The surface we are looking at belongs to an acyl-CoA thioesterase from the PVC group of bacteria. It is a patch of β-strands and neighbouring loops, where hydrophobic side chains lie among charged ones, and the binder that covers it is an antibody Fv. The structures and binding effects described here all come from computation, and none has been measured.

Here is the target: MEKADTVRFDNYKVIKPEDLNHYGYLFGGKLLQWVDEFSWIAASIEFPNHSFVTLEMDKVEFRRSVRQGAILQFAIEKIYQGRASVKYQVKVFVKNDPAENHHEIFRTNVTFVSVDSNQKIRPIFTH

And here is the starting antibody: VH: QVQLVQSGAEVKKPGASVKVSCKAFGYTFTDHFIHWVRQAPGQGLEWVGWIYPGSGKTNYAQKFQGRVTMTRDTSISTAYMELSRLRSDDTAVYYCAREPKDRDYFDIWGQGTMVTVSS VL: DIQMTQSPSSVSASVGDRVTIACRASESVLIFLNWYQQRPGKAPQLLIYAASDLGSGVPSRFSGSGSGTDFTLTINSLQPEDFATYYCQQVVTGHLTFGGGTKLEIK

Predicted structure:
């Protein structure tokens, strides 16, 4: 499997007070947690008879502050499938602030490895 | 006793075809991949392709696309690799090897089949 | 296809020596890297899979390390049966590739 099919998943989060740092902006760690979780969900839905663990996440830069009440859209797309690995691109948008112009605020790629019940690598088998 | 047993050595002229067999023992033949790997004299290992005996699906290295055909006969647990339009640089030992369906490595190898292509 | 480059192409060593063999990939293979041992006149045998996991029955003097593009196989305290050719193999893509091999010879 060289090139992934075009499969898209969307998830949403509203930013609550508990998600904020002491400056009143979204914790970067919360964002990364949701990115990992939602992309793992996408992998699990696409390959329901497989277990996945996160192998790596690409370079991360927090360039834009996110405030309480923002609604984030996590747009997730498989961009690569190896023999025992899948990679998803995750883009994050603010959806509910007219002043924000609906800009992409974050992007990364998350790579998962398929594993068996003993956490050993297991190929993704679709035959 | 899990093993793969291959057919005997072959001597061929350029332009001919060769068909090497690989018979599986001691496991469910249709449940695991069979890969073919060749090794020219004094050279390294070169992957040729695989067949999944359960479905008959194949995947060939680009270099061999159009010249190699991999088949199987599930009634006798035997995989075949046929290489056509032979040239002198196809002279090699041809191995079959099993890749377990749930693993990413070759755990059992055949003994190898020497194919010599000479004018 | 991903190119796998092994170094050195050959190495001379004595029983009891420690030997390190390198394998470099032209692009990341993550941890999907196997090592095989081939004794003269024999078929290859699995030595290490997933970069660092020992194959069944493989002595603990063998170890593998690395990820991404750079990998090593280490043999501690060489034994007579270890004089063989060693091959790395990437299994990240559907078109598998082997390294060119490293021949380990008696000094």
């Amino acid at each position: 499997m060289e090139k992934a099919d075009t499969v898209r998943f969307d998830n949403y989060k509203v930013i609550k007070p508990e998600d904020l740092n002491h400056y009143g902006y979204l914790f970067g760690g919360k964002l990364l947690q949701w990115v990992d979780e939602f992309s793992w969900i996408a992998a699990s839905i696409e390959f329901p008879n497989h277990s996945f663990v996160t192998l790596e996440m690409d370079k991360v830069e927090f360039r834009r502050s996110v405030r309480q009440g923002a609604i984030l859209q996590f747009a997730i797309e498989k961009i690569y499938q190896g023999r025992a690995s899948v990679k998803y691109q995750v883009k994050v948008f603010v959806k509910n602030d007219p002043a924000e112009n609906h800009h992409e605020i974050f992007r990364t790629n998350v790579t998962f490895v398929s594993v068996d019940s003993n956490q050993k690598i297991r190929p993704i088998f679709t035959h | 006793q899990v093993q793969l047993v291959q057919s005997g050595a072959e001597v061929k002229k350029p332009g001919a075809s060769v068909k090497v067999s690989c018979k599986a023992f001691g496991y469910t033949f249709t449940d695991h991949f069979i890969h073919w790997v060749r090794q020219a004299p004094g050279q390294g290992l070169e992957w040729v392709g695989w067949i999944y005996p359960g479905s008959g699906k194949t995947n060939y290295a680009q270099k061999f696309q159009g010249r190699v055909t991999m088949t199987r006969d599930t009634s006798i647990s035997t995989a075949y690799m046929e290489l056509s339009r032979l040239r002198s640089d196809d002279t090699a030992v041809y191995y079959c090897a099993r890749e377990p369906k749930d693993r990413d490595y070759f755990d059992i190898w055949g003994q190898g089949t020497m194919v010599t292509v000479s004018s | 296809d991903i190119q796998m480059t092994q170094s050195p192409s050959s190495v001379s060593a004595s029983v009891g020596d420690r030997v390190t063999i390198a394998c470099r990939a032209s692009e990341s293979v993550l941890i999907f890297l196997n090592w095989y041992q081939q004794r003269p006149g024999k078929a290859p045998q699995l030595l290490i899979y997933a970069a660092s996991d020992l194959g069944s029955g493989v002595p603990s003097r063998f170890s593998g390390s690395g990820s991404g593009t750079d990998f090593t196989l280490t043999i501690n305290s060489l034994q007579p049966e270890d004089f063989a050719t060693y091959y790395c193999q990437q299994v990240v893509t559907g078109h598998l590739t082997f390294g060119g091999g490293t021949k380990l010879e008696i000094k």

Antibody residues carry H: for the heavy chain or L: for the light chain, and are numbered sequentially along each. Residues without a prefix belong to the target.

In the starting model, CDR-L1 lies against L55, A84, S85, V113 and I121, while the heavy chain leans on F125. Salt bridges reach R83, D116 and K120. Each round makes a swap or two in the parent sequence, meaning the best design so far, and is judged against it.

## Round 1: L:H95R

We begin in CDR-L3 with L:H95R, and predicted affinity is about the same. Neither histidine nor arginine holds a lasting contact with the target, so the longer, positive side chain apparently has little to act on. The parent sequence keeps its histidine.

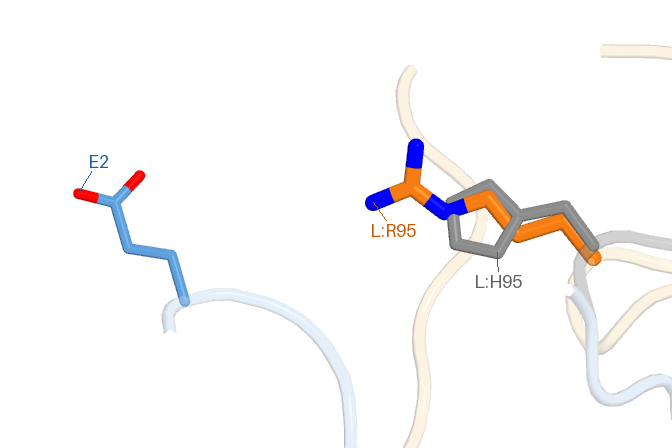
L:H95R is shown with target E2, with the old side chain in gray, the new one in orange and the target residue in blue. In every panel, a dashed line is a polar contact in that particular model; a bond that most other predictions lack is treated as absent in the text.

## Round 2: H:F33E

With H:F33E, in CDR-H1, the modelled interface improves. The phenylalanine rests against F125, whereas the glutamate makes a hydrogen bond to H127. The surroundings shift too: H:Y52 and H:K101 let go of F125, and H:D102 settles against R122 and forms a salt bridge with it.

Polar contacts thus replace packing along this loop, though we cannot tell whether the benefit comes from the new hydrogen bond or the wider rearrangement. H:E33 joins the parent sequence.

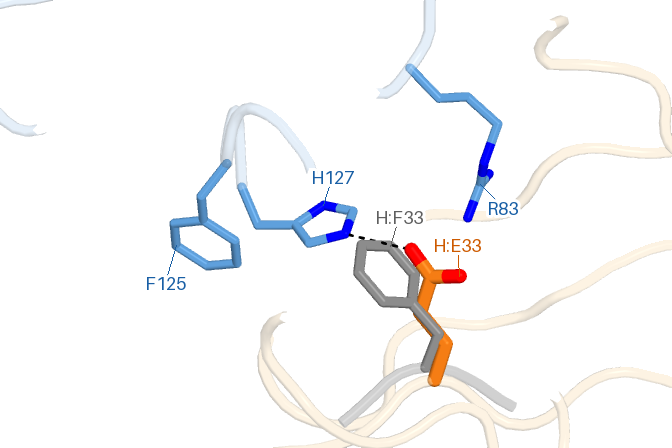
H:F33E is shown with target R83, F125 and H127.

## Round 3: L:F32D

Next comes L:F32D in CDR-L1, and predicted affinity is lower. The phenylalanine covers A84, S85, V113 and I121. With aspartate, the antibody cannot be placed reliably on the target, so we have no new contacts to inspect. A likely explanation is that this largely nonpolar patch cannot repay a carboxylate for giving up its water. We leave the swap behind.

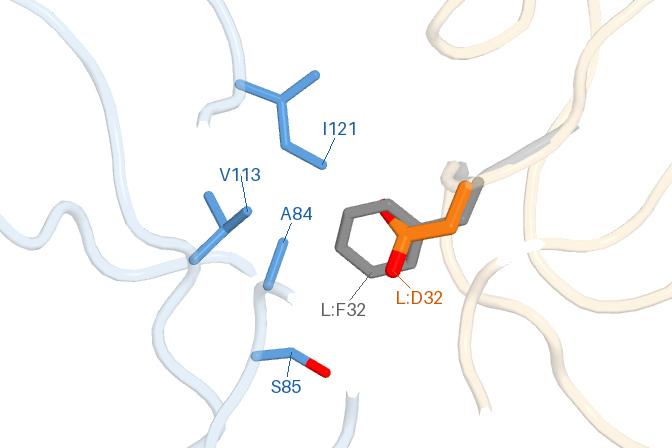
L:F32D is shown with target A84, S85, V113 and I121.

## Round 4: L:V92H

The predicted effect of L:V92H, in CDR-L3, is positive. Valine takes part through a hydrogen bond between its backbone and that of R83. Histidine preserves that bond and also lays its ring against Y80, on one of the strands. Reaching this aromatic neighbour plausibly explains the gain, and L:H92 is carried forward.

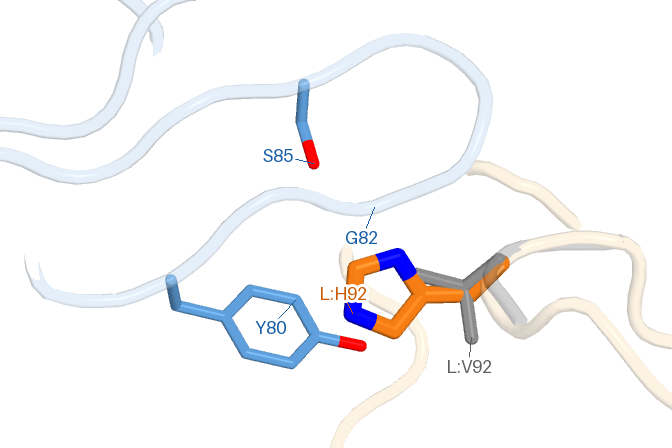
L:V92H is shown with target Y80, G82 and S85.

## Round 5: H:R103G

When H:R103G removes a side chain from CDR-H3, the modelled interface deteriorates. Arginine forms a salt bridge with D116, while glycine only grazes I121 and P123. H:D102 also loses its hold on R122, and L:D53 its bridge to K120. A bridge gained between H:D104 and R83 does not make up the difference.

Since glycine frees the backbone, the scattered losses may reflect a looser loop as well as a missing charge. The arginine stays.

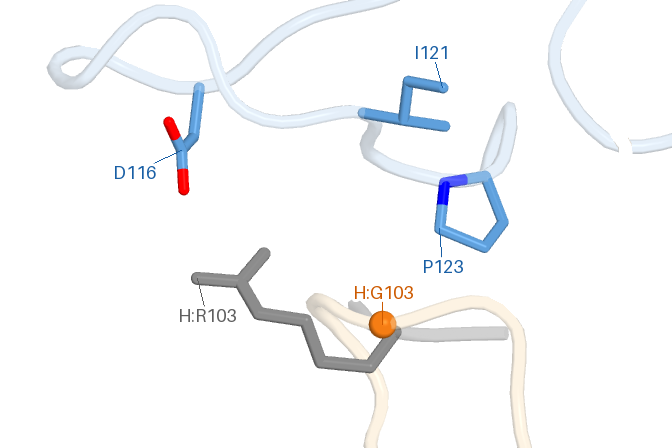
H:R103G is shown with target D116, I121 and P123.

## Round 6: L:L30N

Back in CDR-L1, L:L30N gives lower predicted affinity. Leucine sits against L55. Asparagine still touches L55 and adds a hydrogen bond to E56, and L:F32 now reaches L55 as well.

The contacts alone do not explain the loss. Perhaps an amide is a poorer partner for L55, and its hydrogen bond merely replaces one with water. The parent sequence retains leucine.

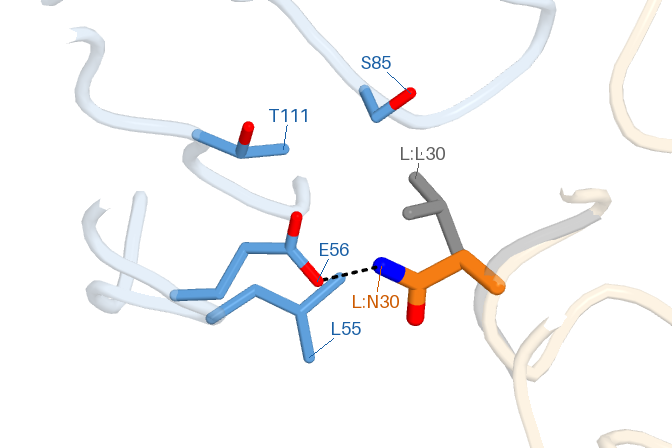
L:L30N is shown with target L55, E56, S85 and T111.

## Round 7: H:E99W/L:D53K

Now we change CDR-H3 and CDR-L2 together with H:E99W/L:D53K, and the predicted effect is strongly negative. In the parent sequence, H:E99 pairs with R83 and L:D53 with K120. The variant yields no trustworthy bound arrangement.

Chemically, one swap puts a bulky neutral ring where an arginine finds its countercharge, and the other puts a positive charge near a lysine. Either could hurt, and this round cannot divide the blame. Neither is kept.

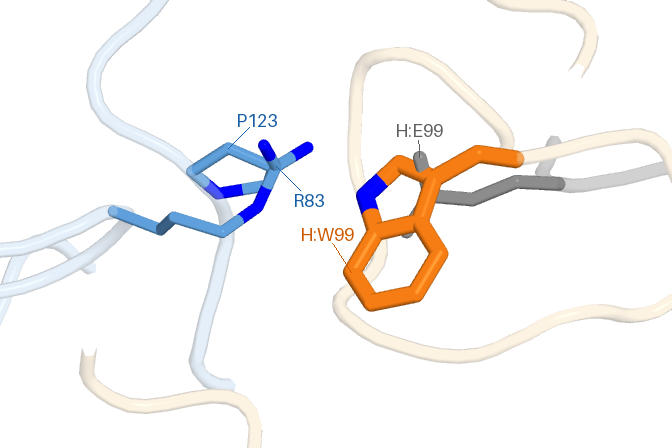
H:E99W is shown with target R83 and P123.

## Round 8: L:D53G

L:D53G leaves predicted affinity essentially unchanged. The salt bridge to K120 disappears, and glycine makes no consistent contact in its place. Elsewhere, H:R103 gains a hydrogen bond to the backbone of I121, while H:D104 comes away from P123.

The K120 bridge therefore looks dispensable, which suggests that its loss alone does not account for round 7. With no advantage to glycine, L:D53 remains.

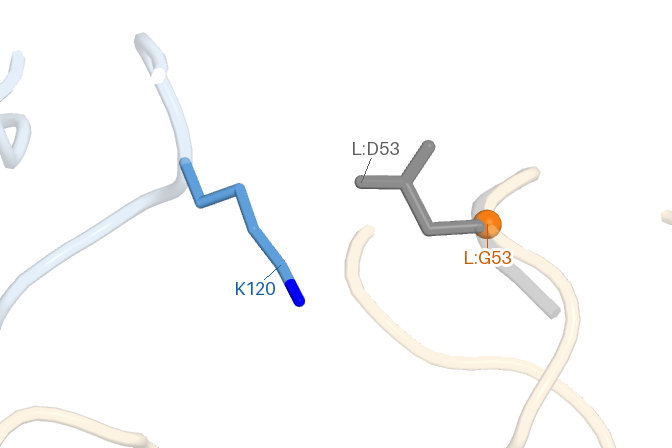
L:D53G is shown with target K120.

## Round 9: L:V91I

L:V91I adds a single carbon in CDR-L3, and the modelled interface deteriorates. With valine, the backbone here makes a hydrogen bond to R83. Isoleucine presses against R83 without that bond, and H:D102 loses its packing with R122. It may be that even a little extra bulk disturbs the way R83 is held. We stay with valine.

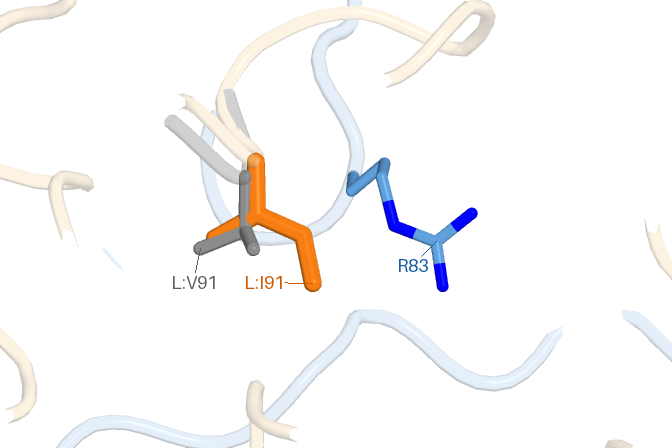
L:V91I is shown with target R83.

## Round 10: L:H92E/L:G94D

For L:H92E/L:G94D, which places two acids in CDR-L3, the predicted effect is neutral. Glutamate keeps both the Y80 packing and the backbone bond to R83, and adds hydrogen bonds to Y80 and S85. At L:94, aspartate only brushes R83, just as glycine does.

The added bonds may only repay the cost of stripping water from a charge, or the two swaps may offset each other. The parent sequence is unchanged.

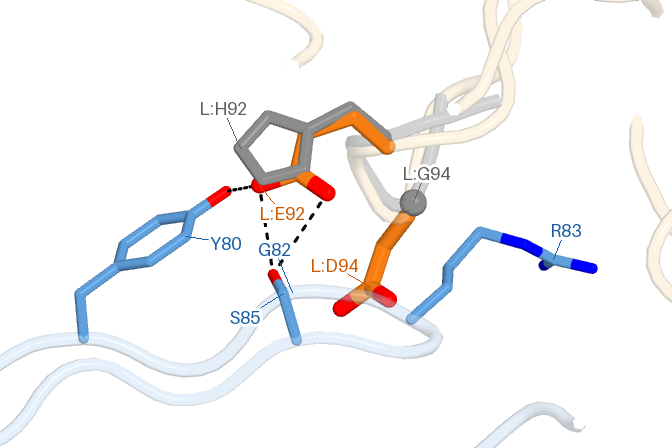
L:H92E/L:G94D is shown with target Y80, G82, R83 and S85.

## Round 11: H:E33I/H:R103K

On the heavy chain we try H:E33I/H:R103K, and predicted affinity holds roughly level. Isoleucine gives up the hydrogen bond to H127 and finds no stable partner. Lysine makes only glancing contact with D116 and P123, without the arginine's salt bridge.

So neither polar contact seems essential, at least in this combination. Round 2 may owe something to removing the phenylalanine, and round 5 to introducing a glycine. Neither swap is taken forward.

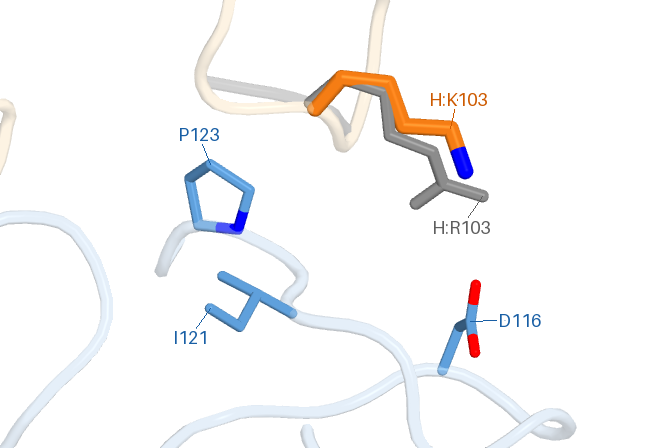
H:R103K is shown with target D116, I121 and P123.

## Round 12: L:F32M/L:H92E

Predicted affinity is higher with L:F32M/L:H92E. Methionine keeps the phenylalanine's contacts with A84, V113 and I121, but not with S85. Glutamate again hydrogen bonds to Y80 and S85 while preserving the histidine's contacts, and H:D104 picks up a salt bridge to R83.

One reading is that flexible methionine covers the nonpolar patch and leaves the serine to a polar partner. Neither swap is tested alone, however, so the credit goes to the pair. Both enter the parent sequence.

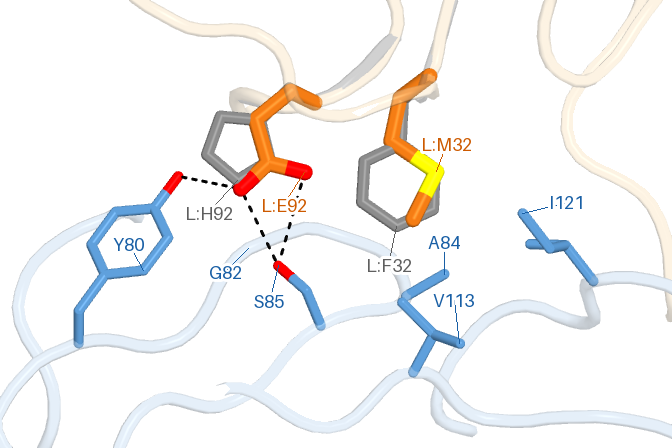
L:F32M/L:H92E is shown with target Y80, G82, A84, S85, V113 and I121.

## Round 13: H:D104L

In CDR-H3, H:D104L has a positive predicted effect. Aspartate bridges to R83 and touches P123, whereas leucine packs against both. Meanwhile H:E33 forms its own salt bridge with R83, and the backbone bond from L:V91 to R83 is lost.

Leucine probably suits the proline ring and the hydrocarbon stretch of the arginine, while other acids look after the charge. Notice that the L:V91 bond can go in a favourable round, so its loss may not be the whole story of round 9. We keep H:L104.

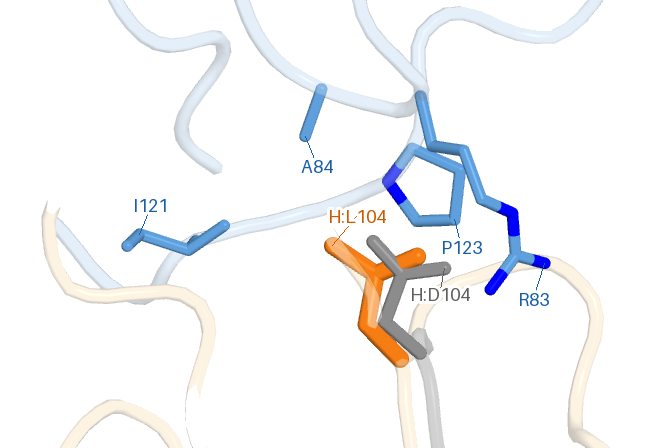
H:D104L is shown with target R83, A84, I121 and P123.

## Round 14: L:E92L

With L:E92L, in CDR-L3, predicted affinity is lower. The backbone bond to R83 survives, but the hydrogen bonds to Y80 and S85 go, along with the Y80 packing. Histidine and glutamate both engage Y80, while valine and leucine do not, which suggests that this contact is what the side chain contributes. Glutamate stays in place.

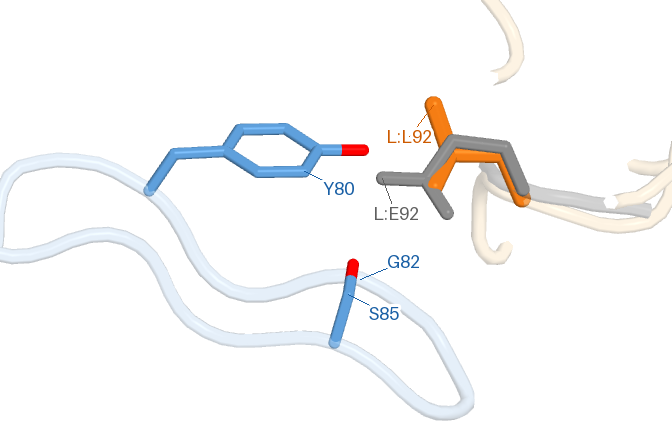
L:E92L is shown with target Y80, G82 and S85.

## The design and its target

The best design overall comes from round 13 and carries H:F33E/H:D104L/L:F32M/L:V92E. Its predicted affinity is far higher than that of the starting antibody, and its interface is modelled with confidence.

Here is its sequence: VH: QVQLVQSGAEVKKPGASVKVSCKAFGYTFTDHEIHWVRQAPGQGLEWVGWIYPGSGKTNYAQKFQGRVTMTRDTSISTAYMELSRLRSDDTAVYYCAREPKDRLYFDIWGQGTMVTVSS VL: DIQMTQSPSSVSASVGDRVTIACRASESVLIMLNWYQQRPGKAPQLLIYAASDLGSGVPSRFSGSGSGTDFTLTINSLQPEDFATYYCQQVETGHLTFGGGTKLEIK

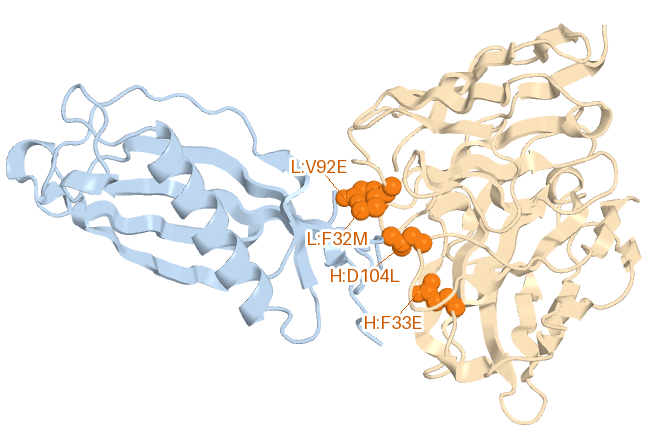
The whole final complex is shown with the target in pale blue, the antibody in pale orange and the side chains that differ from the start as orange spheres.

So what does this target want? Around R83, the predictions favor a mixture of charge and packing: glutamates at H:99 and H:33 form salt bridges, while leucines at H:104 and L:96 lie against the arginine, with H:L104 also covering P123. Farther along, H:W50 and H:Y52 offer aromatic surface to H127, and the tyrosine to F125, though neither is varied here.

On the light chain, they favor hydrophobic side chains over the nonpolar patch: leucine at L:30 against L55 and T111, and methionine or phenylalanine at L:32 against A84, V113 and I121. At L:92 they favor a polar residue that reaches Y80, with the best result from glutamate alongside L:M32. At H:103, a long basic side chain appears to serve.

The predictions argue against aspartate at L:32, asparagine at L:30, isoleucine at L:91, an aliphatic residue at L:92, glycine at H:103, and especially H:E99W combined with L:D53K. Overall, they favor matching each side chain to the chemistry of the surface it faces over simply adding hydrogen bonds or salt bridges.